Client: The target is a four helix bundle protein from Bacteria.
Target sequence: MLYKSHLEVPVFKLAHKLTLEIYRATEKFPRSEIYGIISQLRRAMASIPANIVEGFYRKSRKELIQFLIISRGSCGEVRYFLLLSKDLGYVNVDKYLELDSLVEEIHKQLNGWIRSLKAGA
Starting binder sequence: SNIPGLTEDQQTDLLILDELRRKARAAPPGSPERRRAKRAVARFGAWLASQLSPDQARQVRRLVREVLAQ

Co-folded model of the target and the binder:
């Protein structure tokens, strides 16, 4: 039942969508990067929804906030690897801007959720 | 992790499970953090297994057991 409620969370849905888009984008990267930037970017992206899931299984609002903060920090890591992927020529500028915009939206929703949880203490 | 025959959405769920497993293995042995991380692996893994074919579900359950044993 707990997993059912995280599936209804808007920011989890968006993070899941971004994870899928990054998985698809990295399939086009050179195979020489399979243990380099492909692996690192996929892991960094998956960290965003994974921390939301982990926080959602907690009963404490304080603990949920802690995991959302970790998830928010992972947004920065993803933004770096996306920028690097663009600079290396693996992702064109238009796709980079599209993906980076999704990360920014997730970051905003995490901030809004964290603020809401702190205000409702 | 690689499980043959997953849809792209299911492959995304497997990536999430892989990250949950990594977090559990990275937590200090015997810590409350590790116990909580293992529980998240078990709960998410059970949900994912319930969405899959019997062969795929067995592979997911194996991945979960590997972490819980550590």
């Amino acid at each position: 039942m707990l997993y059912k409620s995280h599936l209804e969370v808007p920011v989890f849905k968006l993070a899941h969508k971004l994870t899928l888009e990054i998985y698809r984008a990295t399939e086009k990267f050179p195979r020489s990067e399979i243990y380099g930037i492909i692996s690192q970017l996929r892991r960094a992206m998956a960290s965003i929804p994974a921390n939301i899931v982990e926080g959602f299984y907690r009963k404490s609002r304080k603990e949920l906030i802690q995991f959302l903060i970790i998830s928010r920090g992972s947004c920065g890591e993803v933004r770096y690897f996306l920028l690097l992927s663009k600079d290396l020529g693996y992702v064109n500028v238009d796709k980079y801007l599209e993906l980076d915009s999704l990360v920014e939206e997730i970051h905003k929703q995490l901030n809004g959720w964290i603020r809401s949880l702190k205000a409702g203490a | 992790s690689n499980i043959p025959g997953l849809t792209e959405d299911q492959q995304t769920d497997l990536l999430i499970l892989d990250e949950l497993r990594r977090k559990a293995r990275a937590a200090p042995p015997g810590s409350p953090e590790r116990r909580r991380a293992k529980r998240a692996v078990a709960r998410f893994g059970a949900w994912l297994a319930s969405q899959l074919s019997p062969d795929q579900a067995r592979q997911v359950r194996r991945l979960v057991r590997e972490v819980l044993a550590q």
Every structure and binding effect discussed here is a computational inference, not an observation. The first trial makes the substitution E19S on helix 1 of the binder. How does it compare with the starting design?

Consultant: E19S is inferior by the score, so the starting design remains the best design so far. The binder's E19 rests against A46, S47 and A50 of the target. S19 keeps only the contact with A46. Serine is shorter and uncharged, and the lost reach probably explains at least part of the drop.

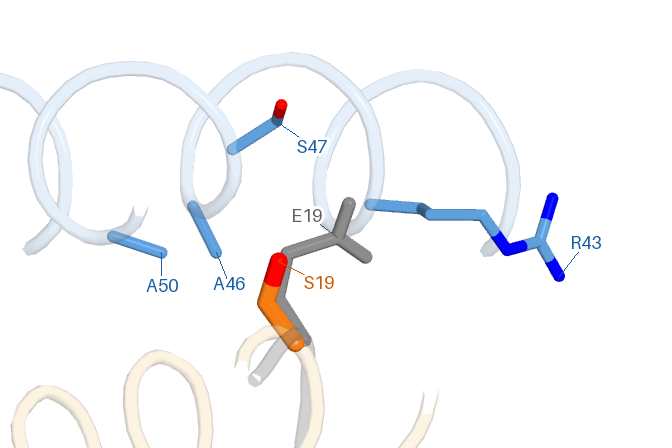
E19S on the binder, with the old side chain in gray, the new one in orange and target residues R43, A46, S47 and A50 in blue. The close-ups each come from a single predicted structure, whose polar contacts are dashed; the description keeps to bonds found in a majority of the models.

Client: The second trial leaves E19 alone and makes I16V, also on helix 1. What does removing one carbon from that side chain do?

Consultant: By the score, I16V is far inferior, and I16 stays. In the best design so far, I16 sits against the target's F12, P49 and A50, a mostly nonpolar patch. With V16 the model finds no placement it can trust, so there are no new contacts to read. Valine is just as greasy but smaller, which suggests that this pocket needs isoleucine's full bulk.

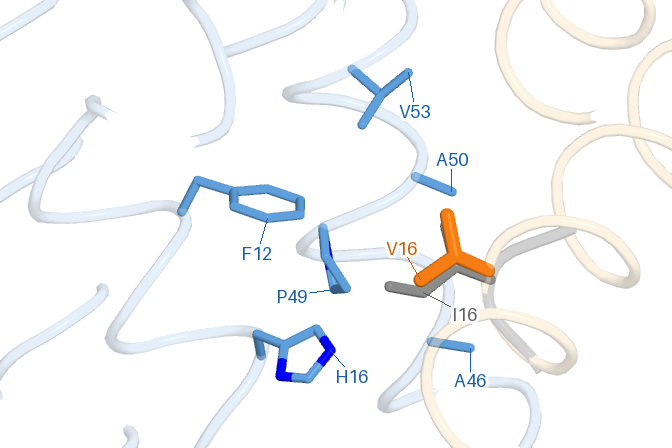
I16V laid onto the earlier design's pose, with target residues F12, H16, A46, P49, A50 and V53.

Client: Next is helix 2 of the binder, where W47E swaps a large aromatic for an acid. Where does that leave the design?

Consultant: It is inferior by the score, and W47 is kept. W47 lies against L7 of the target, while E47 does no more than graze K4. R43 of the binder gains a hydrogen bond to the backbone of the target's Y57, but on helix 1, E8 loses its packing against R24 and Q11 loses Y23. A charged side chain is presumably a poor substitute for a broad, nonpolar one beside a leucine.

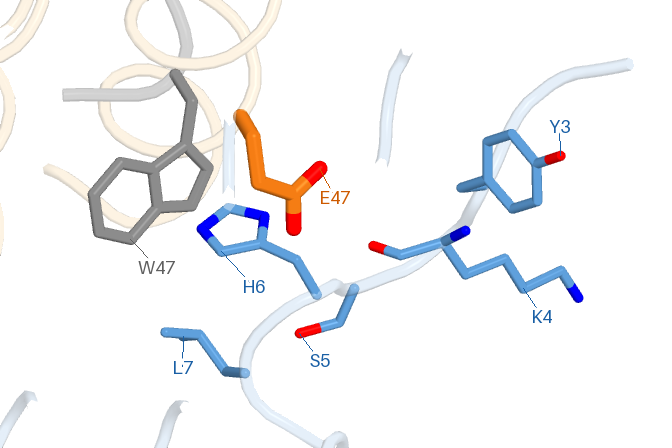
W47E on the binder, with target residues Y3, K4, S5, H6 and L7.

Client: Trial four returns to position 19 with E19V, a nonpolar, branched side chain facing A46, S47 and A50. Does it do better than glutamate?

Consultant: No, E19V is far inferior by the score, and E19 stays in place. The model gives no dependable pose for the variant, so what V19 would touch is unknown. Two alanines in the neighborhood might seem to invite a greasy side chain, yet the prediction goes the other way. Like serine, valine is shorter than glutamate and has no charge.

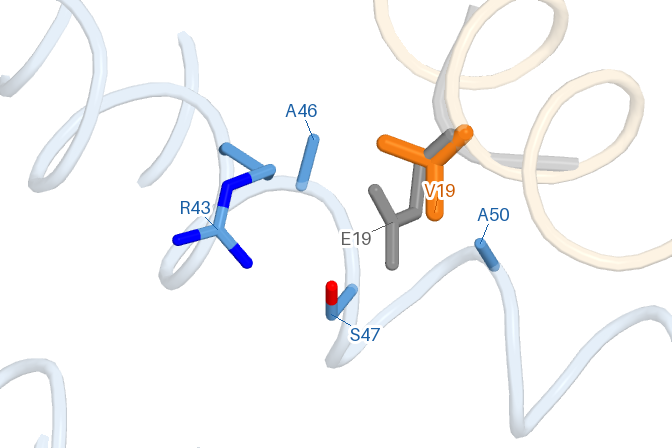
E19V on the binder, with target residues R43, A46, S47 and A50.

Client: Now D9E, near the start of helix 1. The charge is the same and the side chain is one carbon longer. What changes?

Consultant: D9E is far superior by the score and becomes the best design so far, so E9 is carried into the trials that follow. D9 only skims the target's H16 and L20. E9 makes a fuller contact with H16. Since the charge is unchanged, the extra length is the likeliest reason, although one added contact is a modest explanation for so large a gain.

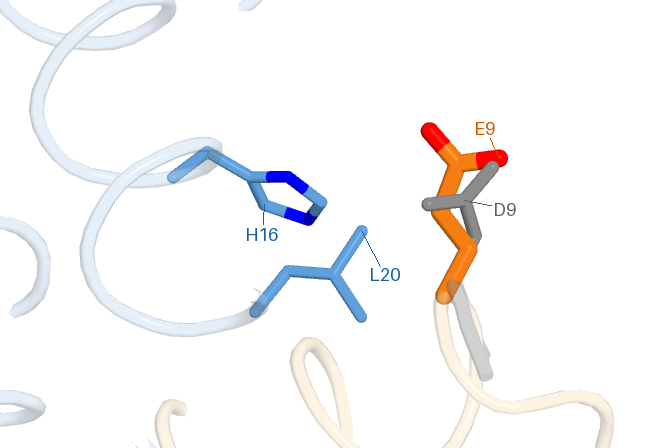
D9E on the binder, with target residues H16 and L20.

Client: With E9 in place, the next trial is A40V on helix 2, a small side chain replaced by a somewhat larger one. What happens there?

Consultant: The variant is far inferior by the score, and A40 is retained. A40 fits against E54 of the target. In the variant the whole binder is predicted to shift, and V40 keeps no lasting contact with the target. The added bulk may not fit where the two surfaces meet closely, though the contacts alone cannot prove that this is what moves the binder.

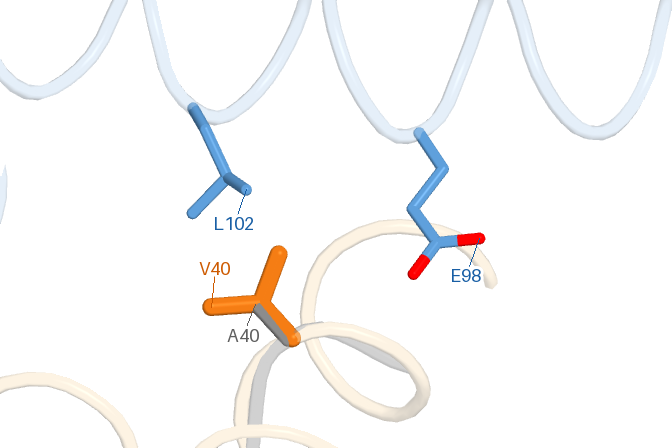
A40V in its new pose, with the old binder laid onto it and target residues E98 and L102.

Client: Position 19 again, this time with E19M. Methionine is long and flexible, much closer to glutamate in length than serine or valine. Does that help?

Consultant: It does not: E19M is far inferior by the score, and E19 holds its place. Once more the model cannot settle on a pose, so no contact with A46, S47 or A50 can be claimed. Because methionine has comparable length, shortness cannot be the whole story at this position. What serine, valine and methionine share is the absence of glutamate's negative charge.

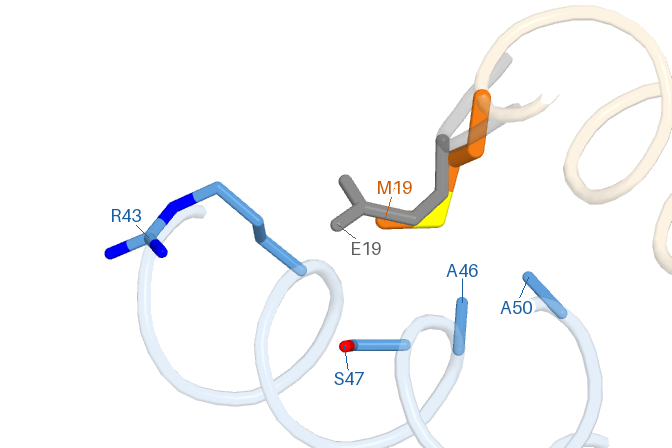
E19M on the binder, with target residues R43, A46, S47 and A50.

Client: Trial eight is R39Y on helix 2. A positive charge gives way to an aromatic ring. How does the score respond?

Consultant: R39Y comes out far inferior by the score, so R39 remains. The contacts don't explain this one. R39 has no steady contact with the target in the best design so far, and the variant yields no pose reliable enough to show what Y39 would meet. The safe reading is that a position can matter to the prediction without an obvious partner across the interface.

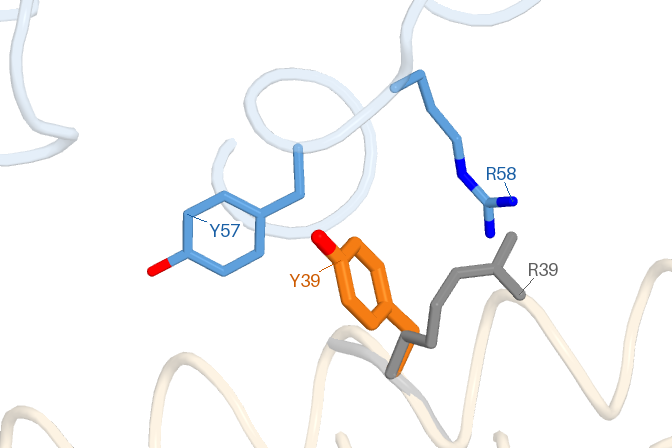
R39Y laid onto the earlier design's pose, with target residues Y57 and R58.

Client: Back on helix 1, L15G strips the side chain from a residue that faces the target's Y23. What is the result?

Consultant: By the score this substitution is far inferior, and L15 is kept. L15 packs against the ring of Y23. Glycine has no side chain to offer in its place, and the variant's pose is too uncertain to read. The loss of nonpolar bulk is a reasonable suspect. Glycine also tends to loosen helices, so the contact with Y23 may not be the only thing at stake.

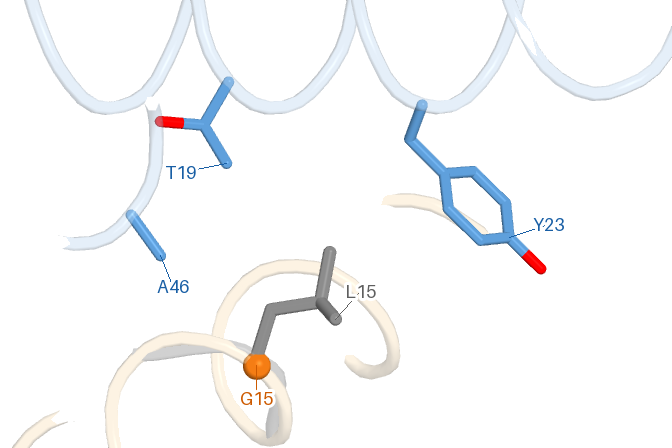
L15G laid onto the earlier design's pose, with target residues T19, Y23 and A46.

Client: L15H tests the same position with a side chain that has a ring of its own. Does a ring beside Y23 work?

Consultant: L15H is also far inferior by the score, leaving L15 unchanged. There is again no trustworthy pose, so no stacking between H15 and Y23 can be inferred. Histidine restores size but is polar. Taken with L15G, the result suggests that this spot needs a side chain both sizeable and greasy, as leucine is.

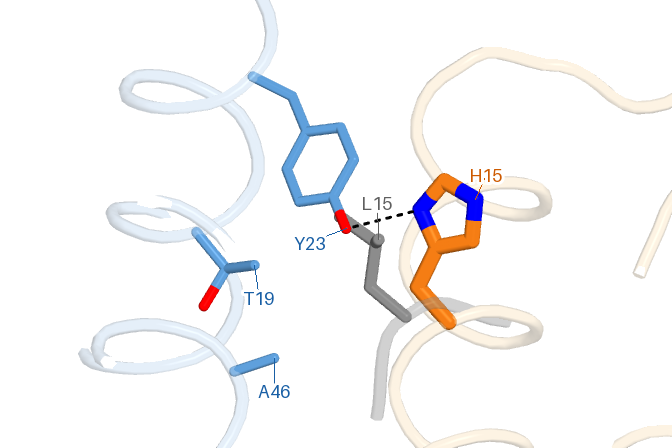
L15H on the binder, with target residues T19, Y23 and A46.

Client: The next trial is L20K, further along helix 1, where the binder's leucine meets A50 of the target. What does a lysine do there?

Consultant: The score puts L20K far below the best design so far; it is far inferior, and L20 stays. The leucine packs against A50, a small nonpolar residue. No confident placement emerges for the lysine version. A positive charge has little to gain from an alanine, so the mismatch in polarity is a plausible cause.

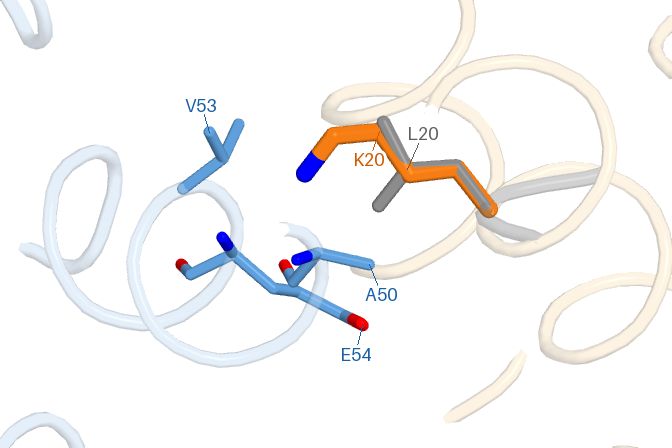
L20K laid onto the earlier design's pose, with target residues A50, V53 and E54.

Client: On helix 2, F44S replaces an aromatic side chain with a small polar one. How does it fare?

Consultant: F44S is far inferior by the score, and the design keeps F44. The phenylalanine lies against the target's H6 and V53. Serine is too small to cover the same area and is polar besides, which probably costs the nonpolar contact with V53. The variant's pose is unreliable, so any replacement contacts remain unknown.

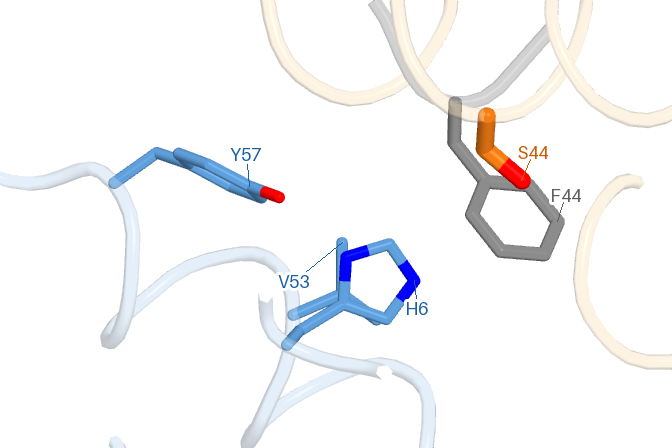
F44S on the binder, with target residues H6, V53 and Y57.

Client: D13E lengthens another acid on helix 1, as D9E did. Does the same change work here?

Consultant: Here the longer acid is inferior by the score, so D13 stays. D13 forms a hydrogen bond with the target's H16. E13 still touches H16 but only packs against it, and the hydrogen bond is gone. The charge is the same in both, so the shorter side chain apparently suits this position better. An acid's best length seems to depend on where it sits.

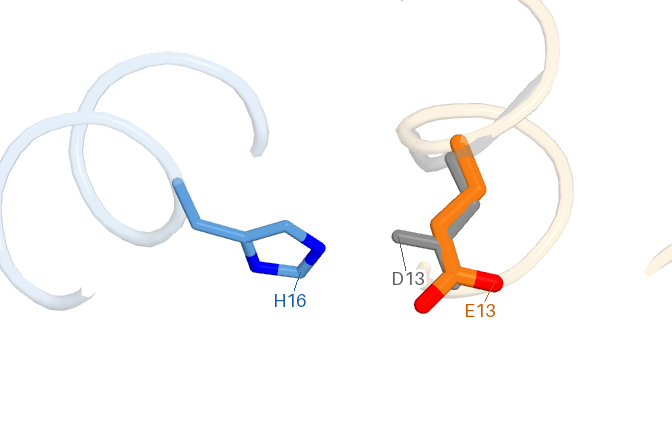
D13E on the binder, with target residue H16.

Client: R22 on helix 1 sits close to R43 of the target, two positive charges side by side. R22E puts a negative charge there instead. Does that pay off?

Consultant: R22E is far inferior by the score, and R22 remains. On charge alone one would expect the opposite, since glutamate could attract R43 where arginine should repel it. But R22 also packs against R43, and the variant has no dependable pose in which a new salt bridge could be seen. The contacts leave this result unexplained.

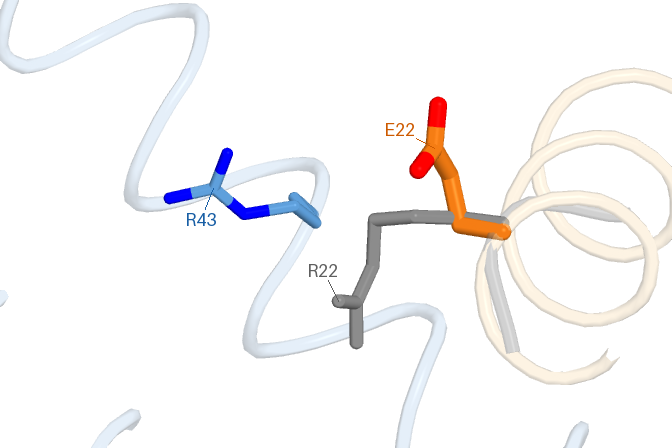
R22E laid onto the earlier design's pose, with target residue R43.

Client: Then T12V on helix 1, which trades a hydroxyl for a methyl group at nearly the same size. What does the score say?

Consultant: T12V is superior by the score and becomes the best design so far, carrying both E9 and V12 forward. T12 packs against the target's H16 and T19. V12 keeps both contacts and adds L20. A fully nonpolar side chain beside a leucine is a sensible match, and that is the likeliest source of the gain.

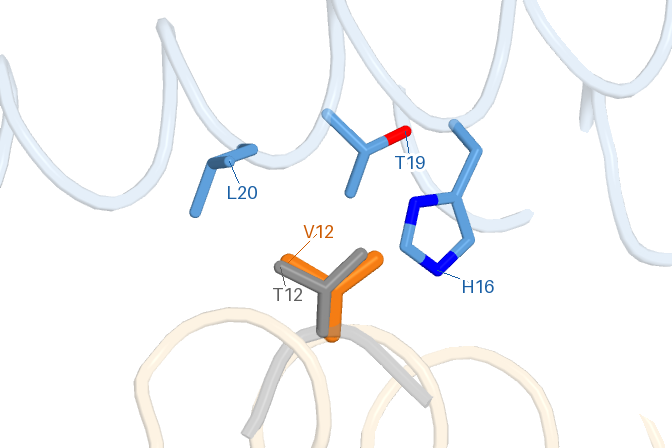
T12V on the binder, with target residues H16, T19 and L20.

Client: On top of those two substitutions, E8D shortens the acid that pairs with R24 of the target. Is the salt bridge affected?

Consultant: E8D is level with the best design so far by the score, so it is not adopted. The salt bridge to R24 survives. D8 also packs against L20, but it comes close to E27, a target residue of like charge. A small gain and a small drawback may offset each other. Either acid appears to serve here.

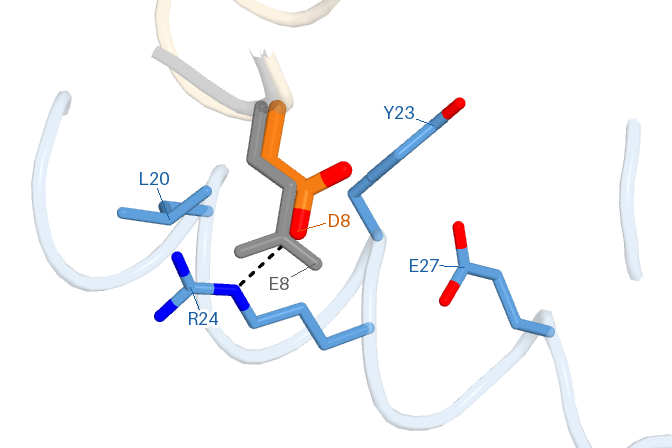
E8D on the binder, with target residues L20, Y23, R24 and E27.

Client: A37M puts a long, flexible side chain on helix 2 where there was only a methyl group. Does it find anything to hold?

Consultant: Again there is no real difference by the score, and A37 is kept. Both A37 and M37 merely brush E54 and R58 of the target, so the added length finds no firm contact. Elsewhere, the binder's K23 loses its salt bridge with E54, and A40 loses its packing against the same residue. The contacts don't show why those losses go unpunished.

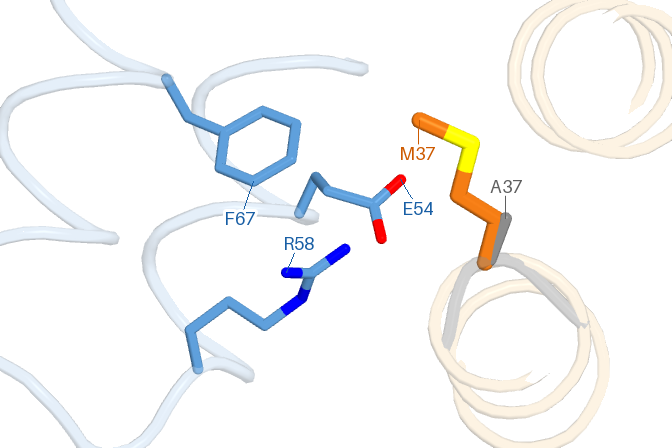
A37M on the binder, with target residues E54, R58 and F67.

Client: One more change at position 19: E19Q, which keeps the shape of glutamate and drops only the charge. What comes of it?

Consultant: E19Q is far inferior by the score, and E19 stays. Q19 gains a hydrogen bond to S47 and still packs against S47 and A50, but it loses A46. Other binder residues rearrange too: I16 picks up V53, while Q11 loses Y23 and L20 loses A50. With size nearly constant, the missing negative charge is the natural suspect, though the wider rearrangement blurs the picture.

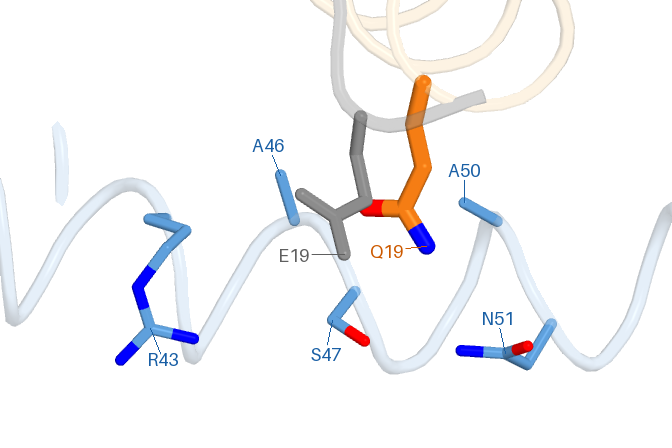
E19Q on the binder, with target residues R43, A46, S47, A50 and N51.

Client: And L20H, which returns to the leucine beside A50 with a polar ring. How does that turn out?

Consultant: L20H is far inferior by the score, and L20 is retained. H20 still packs against A50, so the direct contact is not lost. Around it, the binder's A40 loses Y57, and R39 moves near R58, a target residue of like charge. As with lysine, a polar side chain replaces a greasy one, which may matter more than whether A50 is touched.

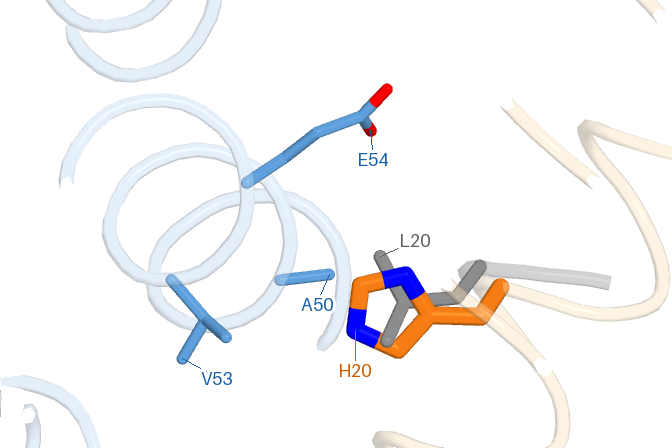
L20H on the binder, with target residues A50, V53 and E54.

Client: Which design stands at the end, and what does this target want from a binder?

Consultant: The overall best is the starting design with D9E and T12V, and it is far superior to the start by the score.
Final binder sequence: SNIPGLTEEQQVDLLILDELRRKARAAPPGSPERRRAKRAVARFGAWLASQLSPDQARQVRRLVREVLAQ

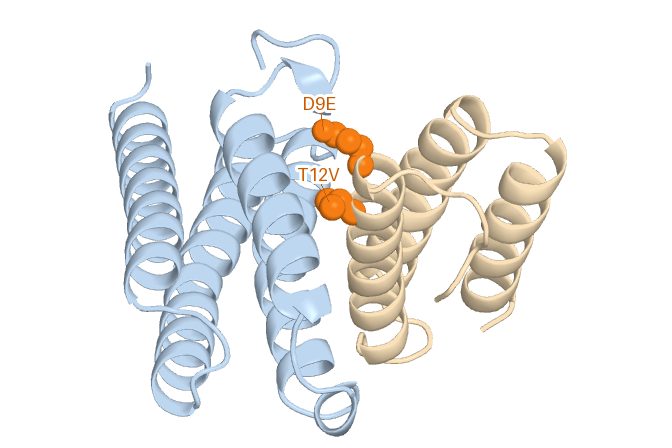
The whole final complex, with the target in pale blue, the binder in pale orange and the side chains that differ from the start as orange spheres.

Consultant: The predictions favor a greasy stripe on helix 1: L15 against Y23, I16 against F12, P49 and A50, and L20 against A50, with V12 beside H16, T19 and L20. Polar or smaller replacements tried at 15, 16 and 20 all fall far behind. Helix 2 adds aromatic side chains, F44 against H6 and V53 and W47 against H6 and L7. A40 is best left small, since valine there displaces the binder.

Acids matter around that stripe, each with its own preferred length. D13 is favored over glutamate for its hydrogen bond to H16. At position 9 glutamate is favored, but its contact with H16 is no longer listed in the final complex, so the reason is uncertain. Position 8 accepts either acid opposite R24. At 19, serine, valine, methionine and glutamine all lose to glutamate, which points to its charge, although no salt bridge is seen there.

Basic residues are modelled opposite the target's acids, K23 with E54 and R36 with E63, but neither was substituted, and A37M loses the K23 pairing without a penalty. The predictions also advise against replacing R22 with glutamate or R39 with tyrosine, for reasons the contacts don't reveal.